Q: The target is a cysteine hydrolase from Xanthomonadales: MRHRSAARSRSRRSALLIIDMINRFDFPGGRDLARHAQAIAANVLRLREAHARKGWPVVYCNDNFGRWRSDFRTVVDACARSGDGAEVVGLLRPGAGDYFILKPKHSAFYATALDLLLRSLRVRRVVLCGIAGDSCVHATALDAHVRDYEVEIASDATASITTVRNRRSLATLAAAGVARVATAATLVRR

The starting minibinder is: GLGLKSEEEAKQALIEALDIYMKALNASDDPGSPDYLTEAEMKALEALIVQIQKEYREFKAAS

Here is the predicted structure of the unmutated complex.
């Protein structure tokens, strides 16, 4: 039985938002982004496993790729079967205890149940990782911030088509006080 | 300052500025894009975003 005083850390508790890592990368710039996604995948897994060990929520926030008739299992299966993202799916395949949100636009909050889900889980802090740091991660960080979530972004578990765009996006979010930016190693020690 | 009169106005200004910034960053390799901003414009927008956040934080602290 877990020791209640040592395990009580609701103020430290976060939801991990894994953004768009389940992907085929079949768009312009997709090969470069896939290479960068492969490079960060181990750090995404580190964050995921740390959250799972603590009993903290893991939420896959994934683009529906314009396919309004799709569901998350269909997206996962398609990306696992072929395309430049199959290796990443092999490492990061969602487990039975993971939550998922299909999103039609950049932000995981836009026109989705994400805010309702996070409120029901009593989470006031989100850790963002995935792709792209200069698009979906950026938009999601902003939307979380204005909904009064504490936002952290794992710098070495995010990627964009270029490292310059990724670094600049994260630096601006940090300078604007939208998010705290830190490495996955720092964030798992929370 | 920026003429912002409330937390809600500051929040909306922050949302709009960071959205413009995100689009400009995504368009940085395409000067023909309607979203494209020059480096000088990007730096000015970065400075503006910092100022909007400062005012947003001040309104939130006052509530």
């Amino acid at each position: 039985m877990r020791h209640r005083s040592a395990a009580r850390s609701r103020s430290r508790r976060s939801a991990l938002l894994i953004i768009d890592m389940i992907n085929r990368f079949d768009f312009p710039g997709g090969r470069d982004l896939a290479r960068h996604a492969q490079a960060i995948a181990a750090n995404v897994l580190r964050l995921r496993e740390a959250h799972a060990r603590k009993g903290w929520p893991v939420v896959y926030c994934n683009d529906n790729f314009g396919r309004w008739r799709s569901d998350f299992r269909t997206v996962v299966d398609a990306c696992a079967r072929s395309g430049d993202g199959a290796e990443v799916v092999g490492l990061l395949r969602p487990g039975a205890g993971d939550y998922f949100i299909l999103k039609p636009k950049h932000s995981a909050f836009y026109a989705t149940a994400l805010d309702l889900l996070l409120r029901s889980l009593r989470v006031r802090r989100v850790v963002l990782c995935g792709i792209a740091g200069d698009s979906c991660v950026h938009a999601t960080a902003l939307d979380a911030h204005v909904r009064d979530y504490e936002v952290e972004i794992a710098s070495d578990a995010t990627a964009s088509i270029t490292t310059v765009r990724n670094r600049r996006s994260l630096a601006t979010l940090a300078a604007a006080g939208v998010a705290r930016v830190a490495t996955a190693a720092t964030l798992v020690r929370r | 300052g920026l003429g912002l009169k409330s937390e809600e106005e500051a929040k909306q200004a922050l949302i709009e500025a960071l959205d413009i910034y995100m689009k400009a960053l995504n368009a940085s390799d395409d000067p023909g894009s309607p979203d494209y901003l020059t480096e000088a414009e990007m730096k000015a927008l970065e400075a503006l975003i910092v100022q909007i956040q400062k005012e947003y934080r001040e309104f939130k602290a006052a509530s």

A: Nothing here comes from an assay; structures and effects on binding alike are a model's predictions.

Q: What does L18V/K60Y do to the binder?

A: It is predicted to be highly deleterious. In helix 1, Val18 still reaches the target's Leu142 and adds Val146, but Leu18's backbone hydrogen bond to His138 disappears. In helix 2, Tyr60 gives up lysine's salt bridge to target Asp148. The binder docks differently, and either substitution could be responsible. The starting design remains the incumbent.

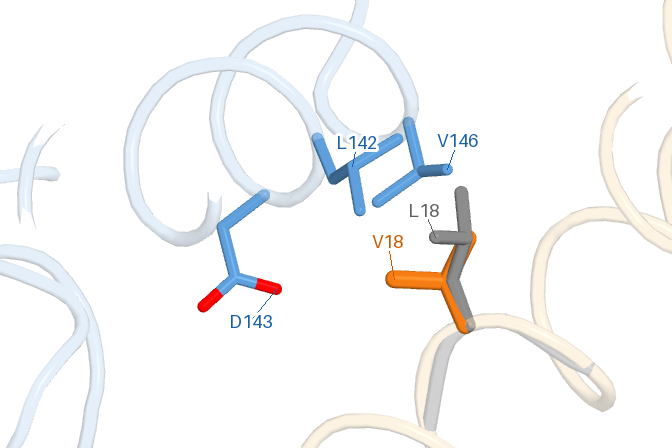
L18V near Leu142 and Val146, with the old binder overlaid on the new pose: old side chain gray, new orange, target residues blue. Throughout, dashed lines are the polar contacts of just the one model drawn; the text goes by what most predictions agree on, which may be fewer bonds.

Q: And E46L, in helix 2?

A: This is expected to hurt badly. Leucine nestles against the target's Leu142, Thr172, Leu173 and Ala176 in an altered pose, but Glu46's salt bridge to Arg168 is gone. That charge pair may help position the binder.

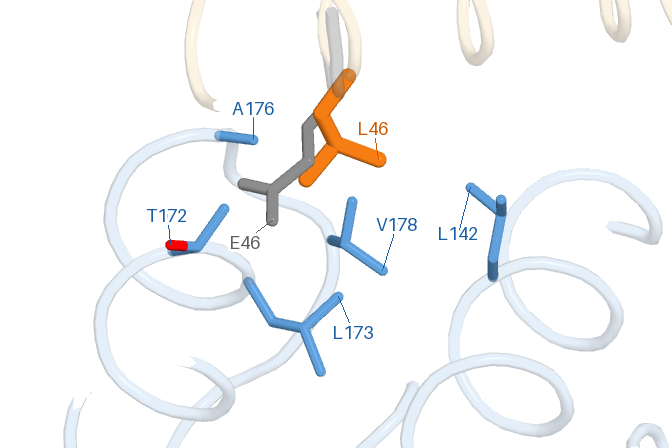
E46L near Leu142, Thr172, Leu173 and Ala176, with the old binder overlaid on the new pose.

Q: What about N26W/I49F?

A: The mutant is predicted to bind far more weakly. Trp26 retains the hydrogen bond to target Asp134's backbone and adds His106 and Ser135, while Phe49 presses on Thr172, which isoleucine only grazed. However, binder Leu18 loses its bond to His138, and Leu25 leaves Arg165 and Arg168. The added bulk may unseat helix 1.

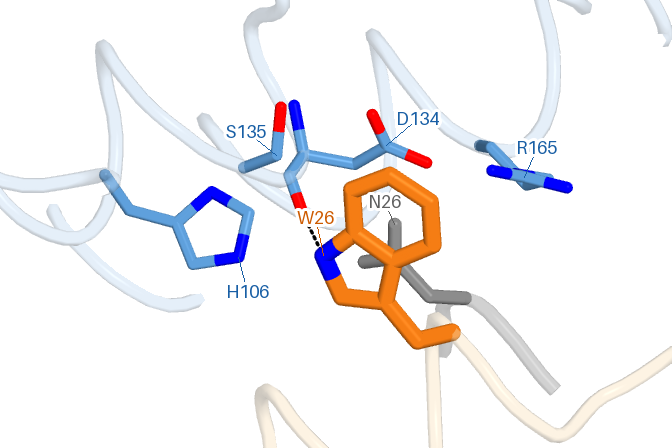
N26W beside His106, Asp134 and Ser135.

Q: How does M22N/L25Y/K43Q fare?

A: The predicted effect is strongly negative. Met22 lay against the target's His106, Ser135 and His138, Leu25 against Asp134, Arg165, Arg168 and Ser169, and Lys43 near the like-charged Arg168. The mutant cannot be placed reliably, so its contacts are unknown, though disturbing those nonpolar side chains is a plausible cause.

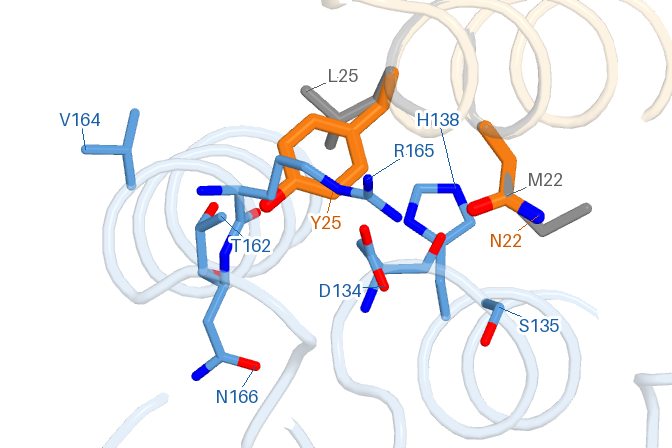
L25Y and M22N overlaid on the earlier pose, near Asp134, Ser135, His138 and Arg165.

Q: What happens with L14F/S28M?

A: The pair is predicted to be beneficial. Leu14 in helix 1 only skimmed the target, whereas phenylalanine reaches its nonpolar Leu142, Ala176 and Val178. Loop residue 28 touches lightly before and after. Binder Asn26 also gains a hydrogen bond to Asp134, and Met42 meets Arg168. Neither substitution can be credited alone, and both enter the incumbent.

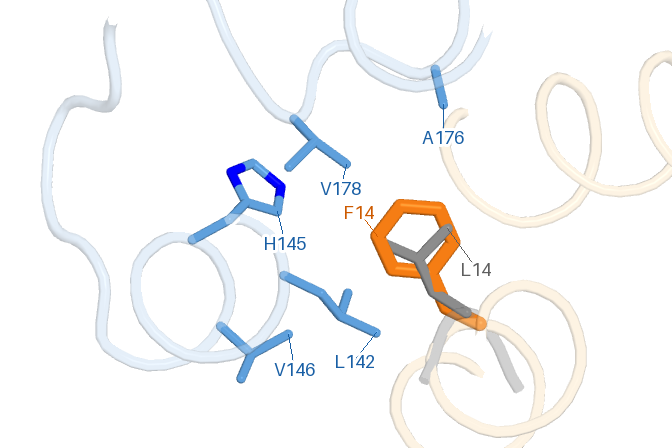
L14F among Leu142, Ala176 and Val178.

Q: And Y21H, in helix 1?

A: It is expected to help, and is carried forward. Tyrosine leaned on the target's His138 and hydrogen-bonded to Thr172; histidine bonds to both. Binder Glu46 gains a bond to Thr172 too, while Leu18 trades its bond to His138 for packing. The smaller ring, able to donate and accept hydrogen bonds, seems to suit this polar spot.

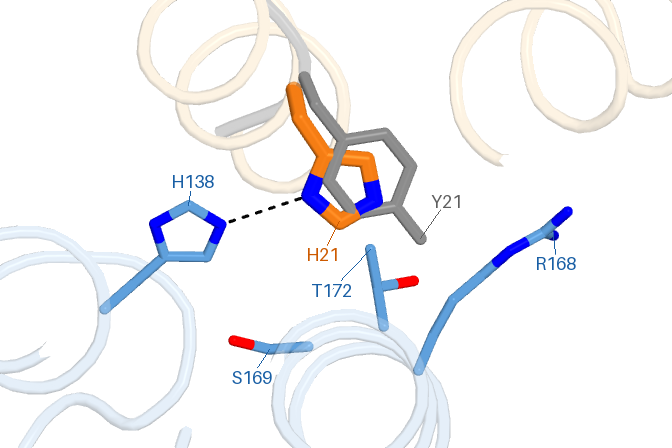
Y21H with His138 and Thr172.

Q: What does N26D/M42L/K43D do?

A: It is predicted to be harmful, despite new salt bridges from Asp26 to target Arg165 and Asp43 to Arg168. Leu42 meets Arg168 as methionine did. A likely cost is that Asn26's hydrogen bonds to Asp134 give way to repulsion between like charges.

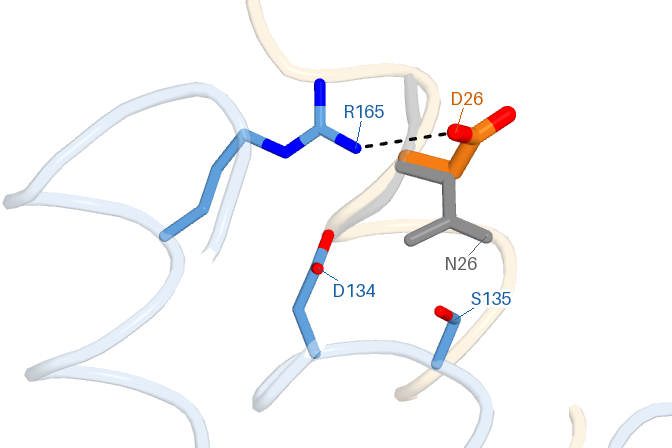
N26D near Asp134 and Arg165.

Q: How about K43L/I49V?

A: The predicted effect is neutral, so the incumbent stays. Before and after, these helix 2 residues only brush the target, 43 at Arg168 and 49 at Thr172 and Ala176.

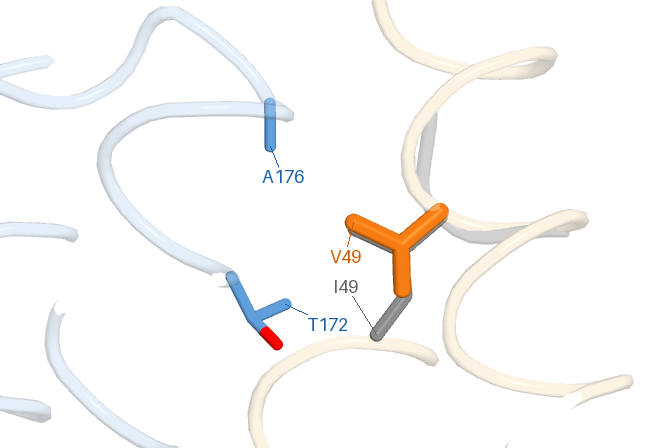
I49V beside Thr172 and Ala176.

Q: And H21D?

A: It is predicted to be severely deleterious. His21 bonded to the target's His138 and Thr172, and with aspartate no dependable pose emerges. A short, charged side chain probably cannot replace the ring's reach and packing.

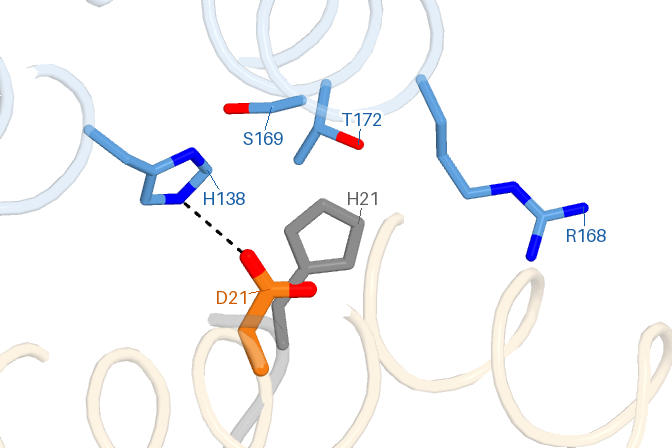
H21D near His138, Arg168 and Thr172.

Q: What comes of L4F/F14L/Q53A?

A: This mutant is predicted to bind more tightly and becomes the incumbent. Loop residue 4 makes no lasting contact either way, and the restored Leu14 keeps only target Leu142. In helix 2, Ala53 still touches Ala176 but drops glutamine's hydrogen bonds to His145 and the Ala176 backbone. Binder Arg57 now bonds to that backbone, and Ile49 settles against Thr172. Smaller side chains may let the helices seat better, but the contacts do not clearly explain the gain.

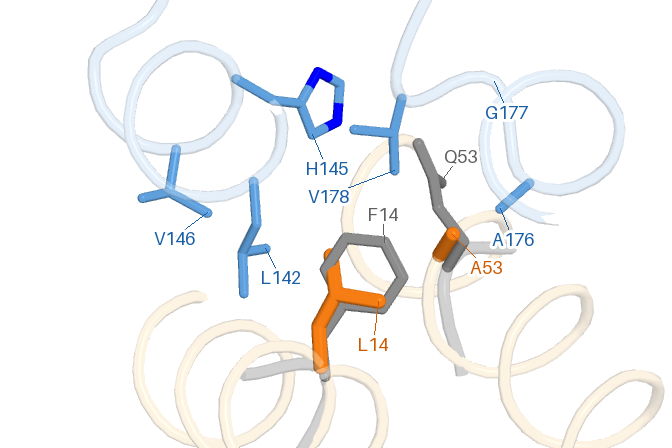
F14L and Q53A near Leu142, His145 and Ala176.

Q: What about L25R?

A: It is expected to hurt greatly. Arginine keeps much of leucine's packing and hydrogen-bonds to the target's Asp134 backbone and His138. But binder Leu18 and His21 lose interactions with His138, and Met22 leaves His106. The long, charged side chain appears to displace its neighbors.

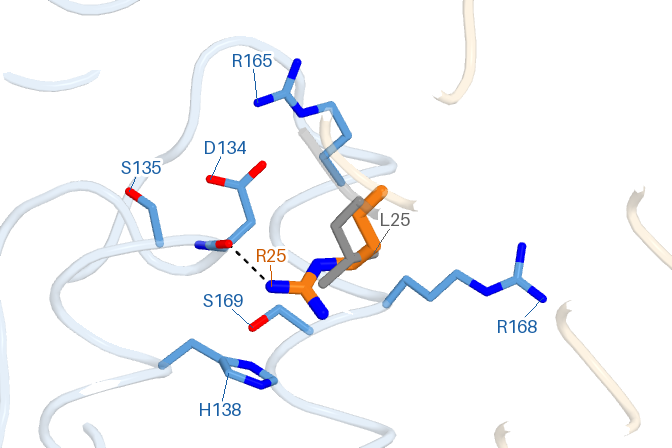
L25R among Asp134, His138, Arg168 and Ser169.

Q: And K11R/M22F, both in helix 1?

A: The predicted effect is negative. Residue 11 still meets the target's Val146, and residue 22 its His106, Ser135 and His138. Binder Asn26 loses a hydrogen bond to Asp134, but the contacts otherwise explain little.

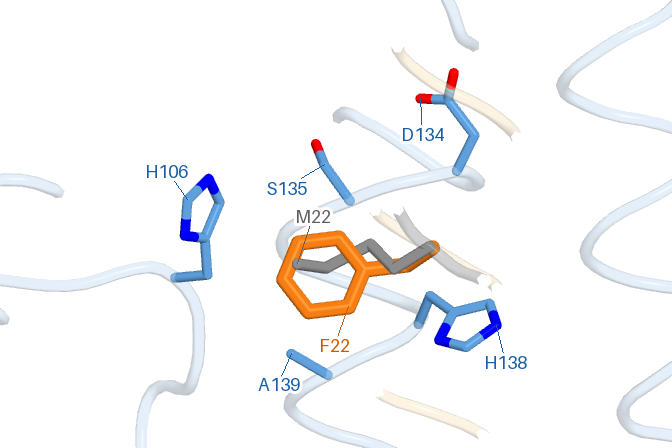
M22F against His106, Ser135 and His138.

Q: How does L25Q/E46R fare?

A: Much weaker binding is predicted. Gln25 bonds to target Ser169's backbone but abandons leucine's contacts with Asp134 and Arg168. Arg46 forfeits glutamate's salt bridge to Arg168 and hydrogen bond to Thr172. Other substitutions at each position were also predicted to hurt, so both may contribute.

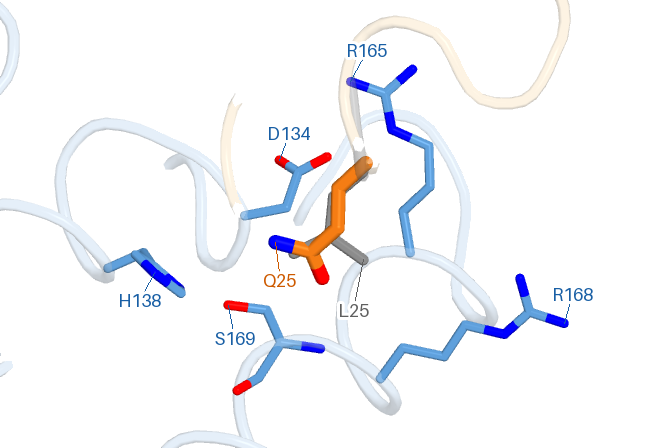
L25Q near Asp134, Arg168 and Ser169.

Q: What does A53G do?

A: It is predicted to be harmless, though no improvement, and is not kept. Losing the methyl group loosens contact with the target's Ala176, while binder Leu18 picks up Leu173.

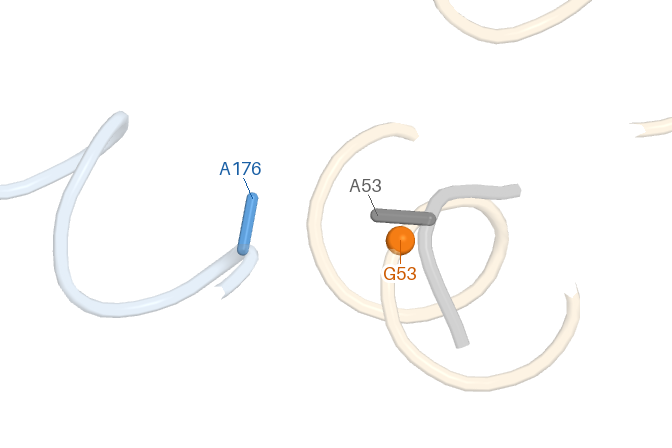
A53G beside Ala176.

Q: And I15K/H21K/A53G?

A: Together they are predicted to be deleterious. Gly53 again loosens from target Ala176, but was neutral alone, which points to the lysines. Lys15 touches Leu142 as isoleucine did. Lys21 bonds to Thr172 but loses His138 and brings positive charge near Arg168, and binder Glu46 lets go of Thr172.

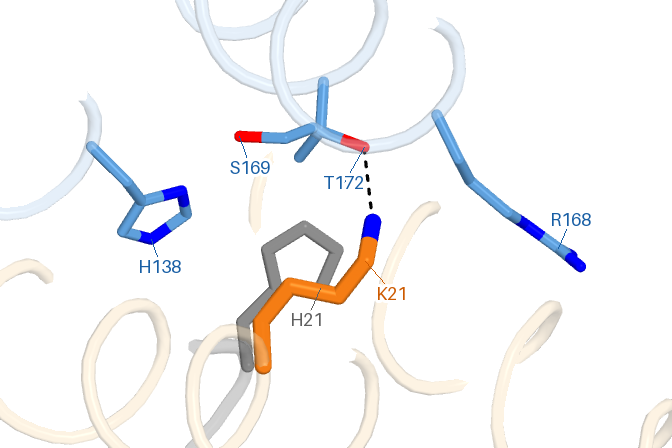
H21K near His138, Arg168 and Thr172.

Q: What about K43R/E46Q?

A: The pair is expected to hurt. Residue 43 goes from marginal contact to nothing persistent. Gln46 resembles glutamate in shape but is uncharged, and loses both the salt bridge to target Arg168 and the bond to Thr172, probably the larger cost.

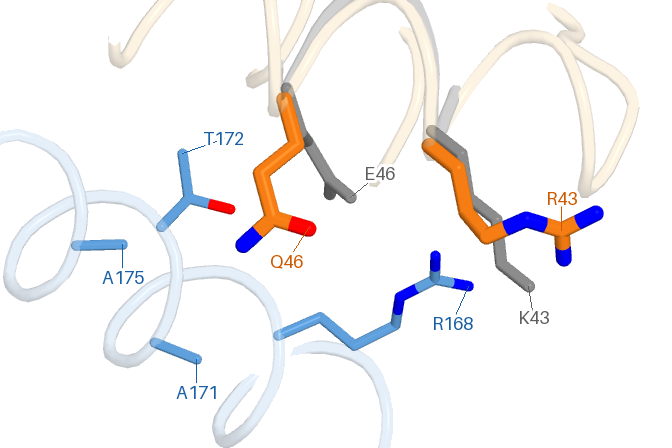
E46Q and K43R near Arg168 and Thr172.

Q: And K11V?

A: It is predicted to be neutral and is not adopted. Valine rests against the target's Val146 just as lysine did, suggesting that this contact needs no charge.

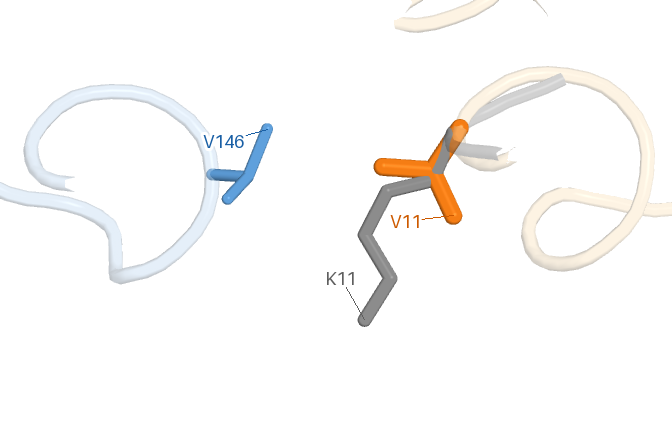
K11V beside Val146.

Q: What happens with I15N/N26S/K60M?

A: The mutant is predicted to bind more weakly. Asn15 puts a polar group against the target's nonpolar Leu142, the shorter Ser26 loses asparagine's bonds to Asp134, and Met60 cannot form lysine's salt bridge to Asp148. Any of these could matter.

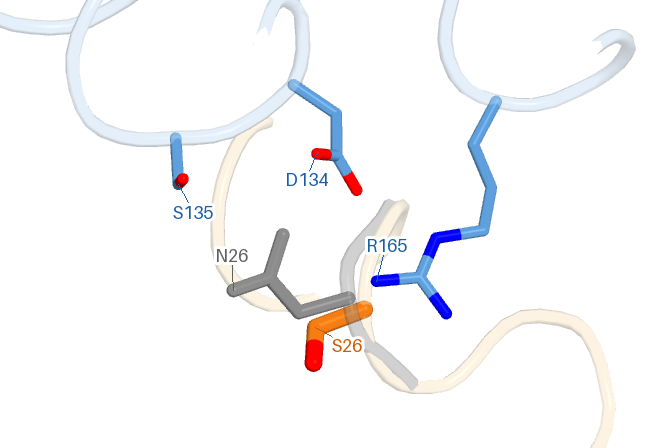
N26S near Asp134 and Arg165.

Q: Which design is best overall?

A: The incumbent carrying L4F/Y21H/S28M/Q53A, which is predicted to bind far more tightly than the start, with a confidently modelled interface: GLGFKSEEEAKQALIEALDIHMKALNAMDDPGSPDYLTEAEMKALEALIVQIAKEYREFKAAS

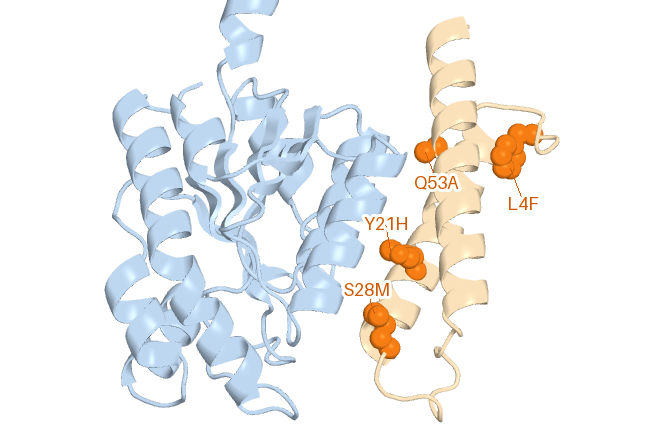
The final complex, target pale blue and binder pale orange, with side chains that differ from the start as orange spheres.

Q: What does this target want from a binder?

A: Single substitutions give the firmest evidence. The predictions favor histidine at binder position 21, bonding to the target's His138; leucine at 25, lying against Asp134, Arg168 and Ser169; and glutamate at 46, pairing with Arg168 and bonding to Thr172.

Combined substitutions suggest keeping nonpolar Ile15 and Leu18 against target Leu142, Met22 by His106, Ser135 and His138, Asn26 bonded to Asp134, and Lys60 paired with Asp148. Binder positions 11, 43, 49 and 53 tolerate some change, and a small residue suffices at 53.

The predictions disfavor charged side chains at 21 or 25, loss of the acid at 46, and probably an acid facing target Asp134. Added bulk or new salt bridges are not expected to pay when they cost the interactions already holding the helices in place.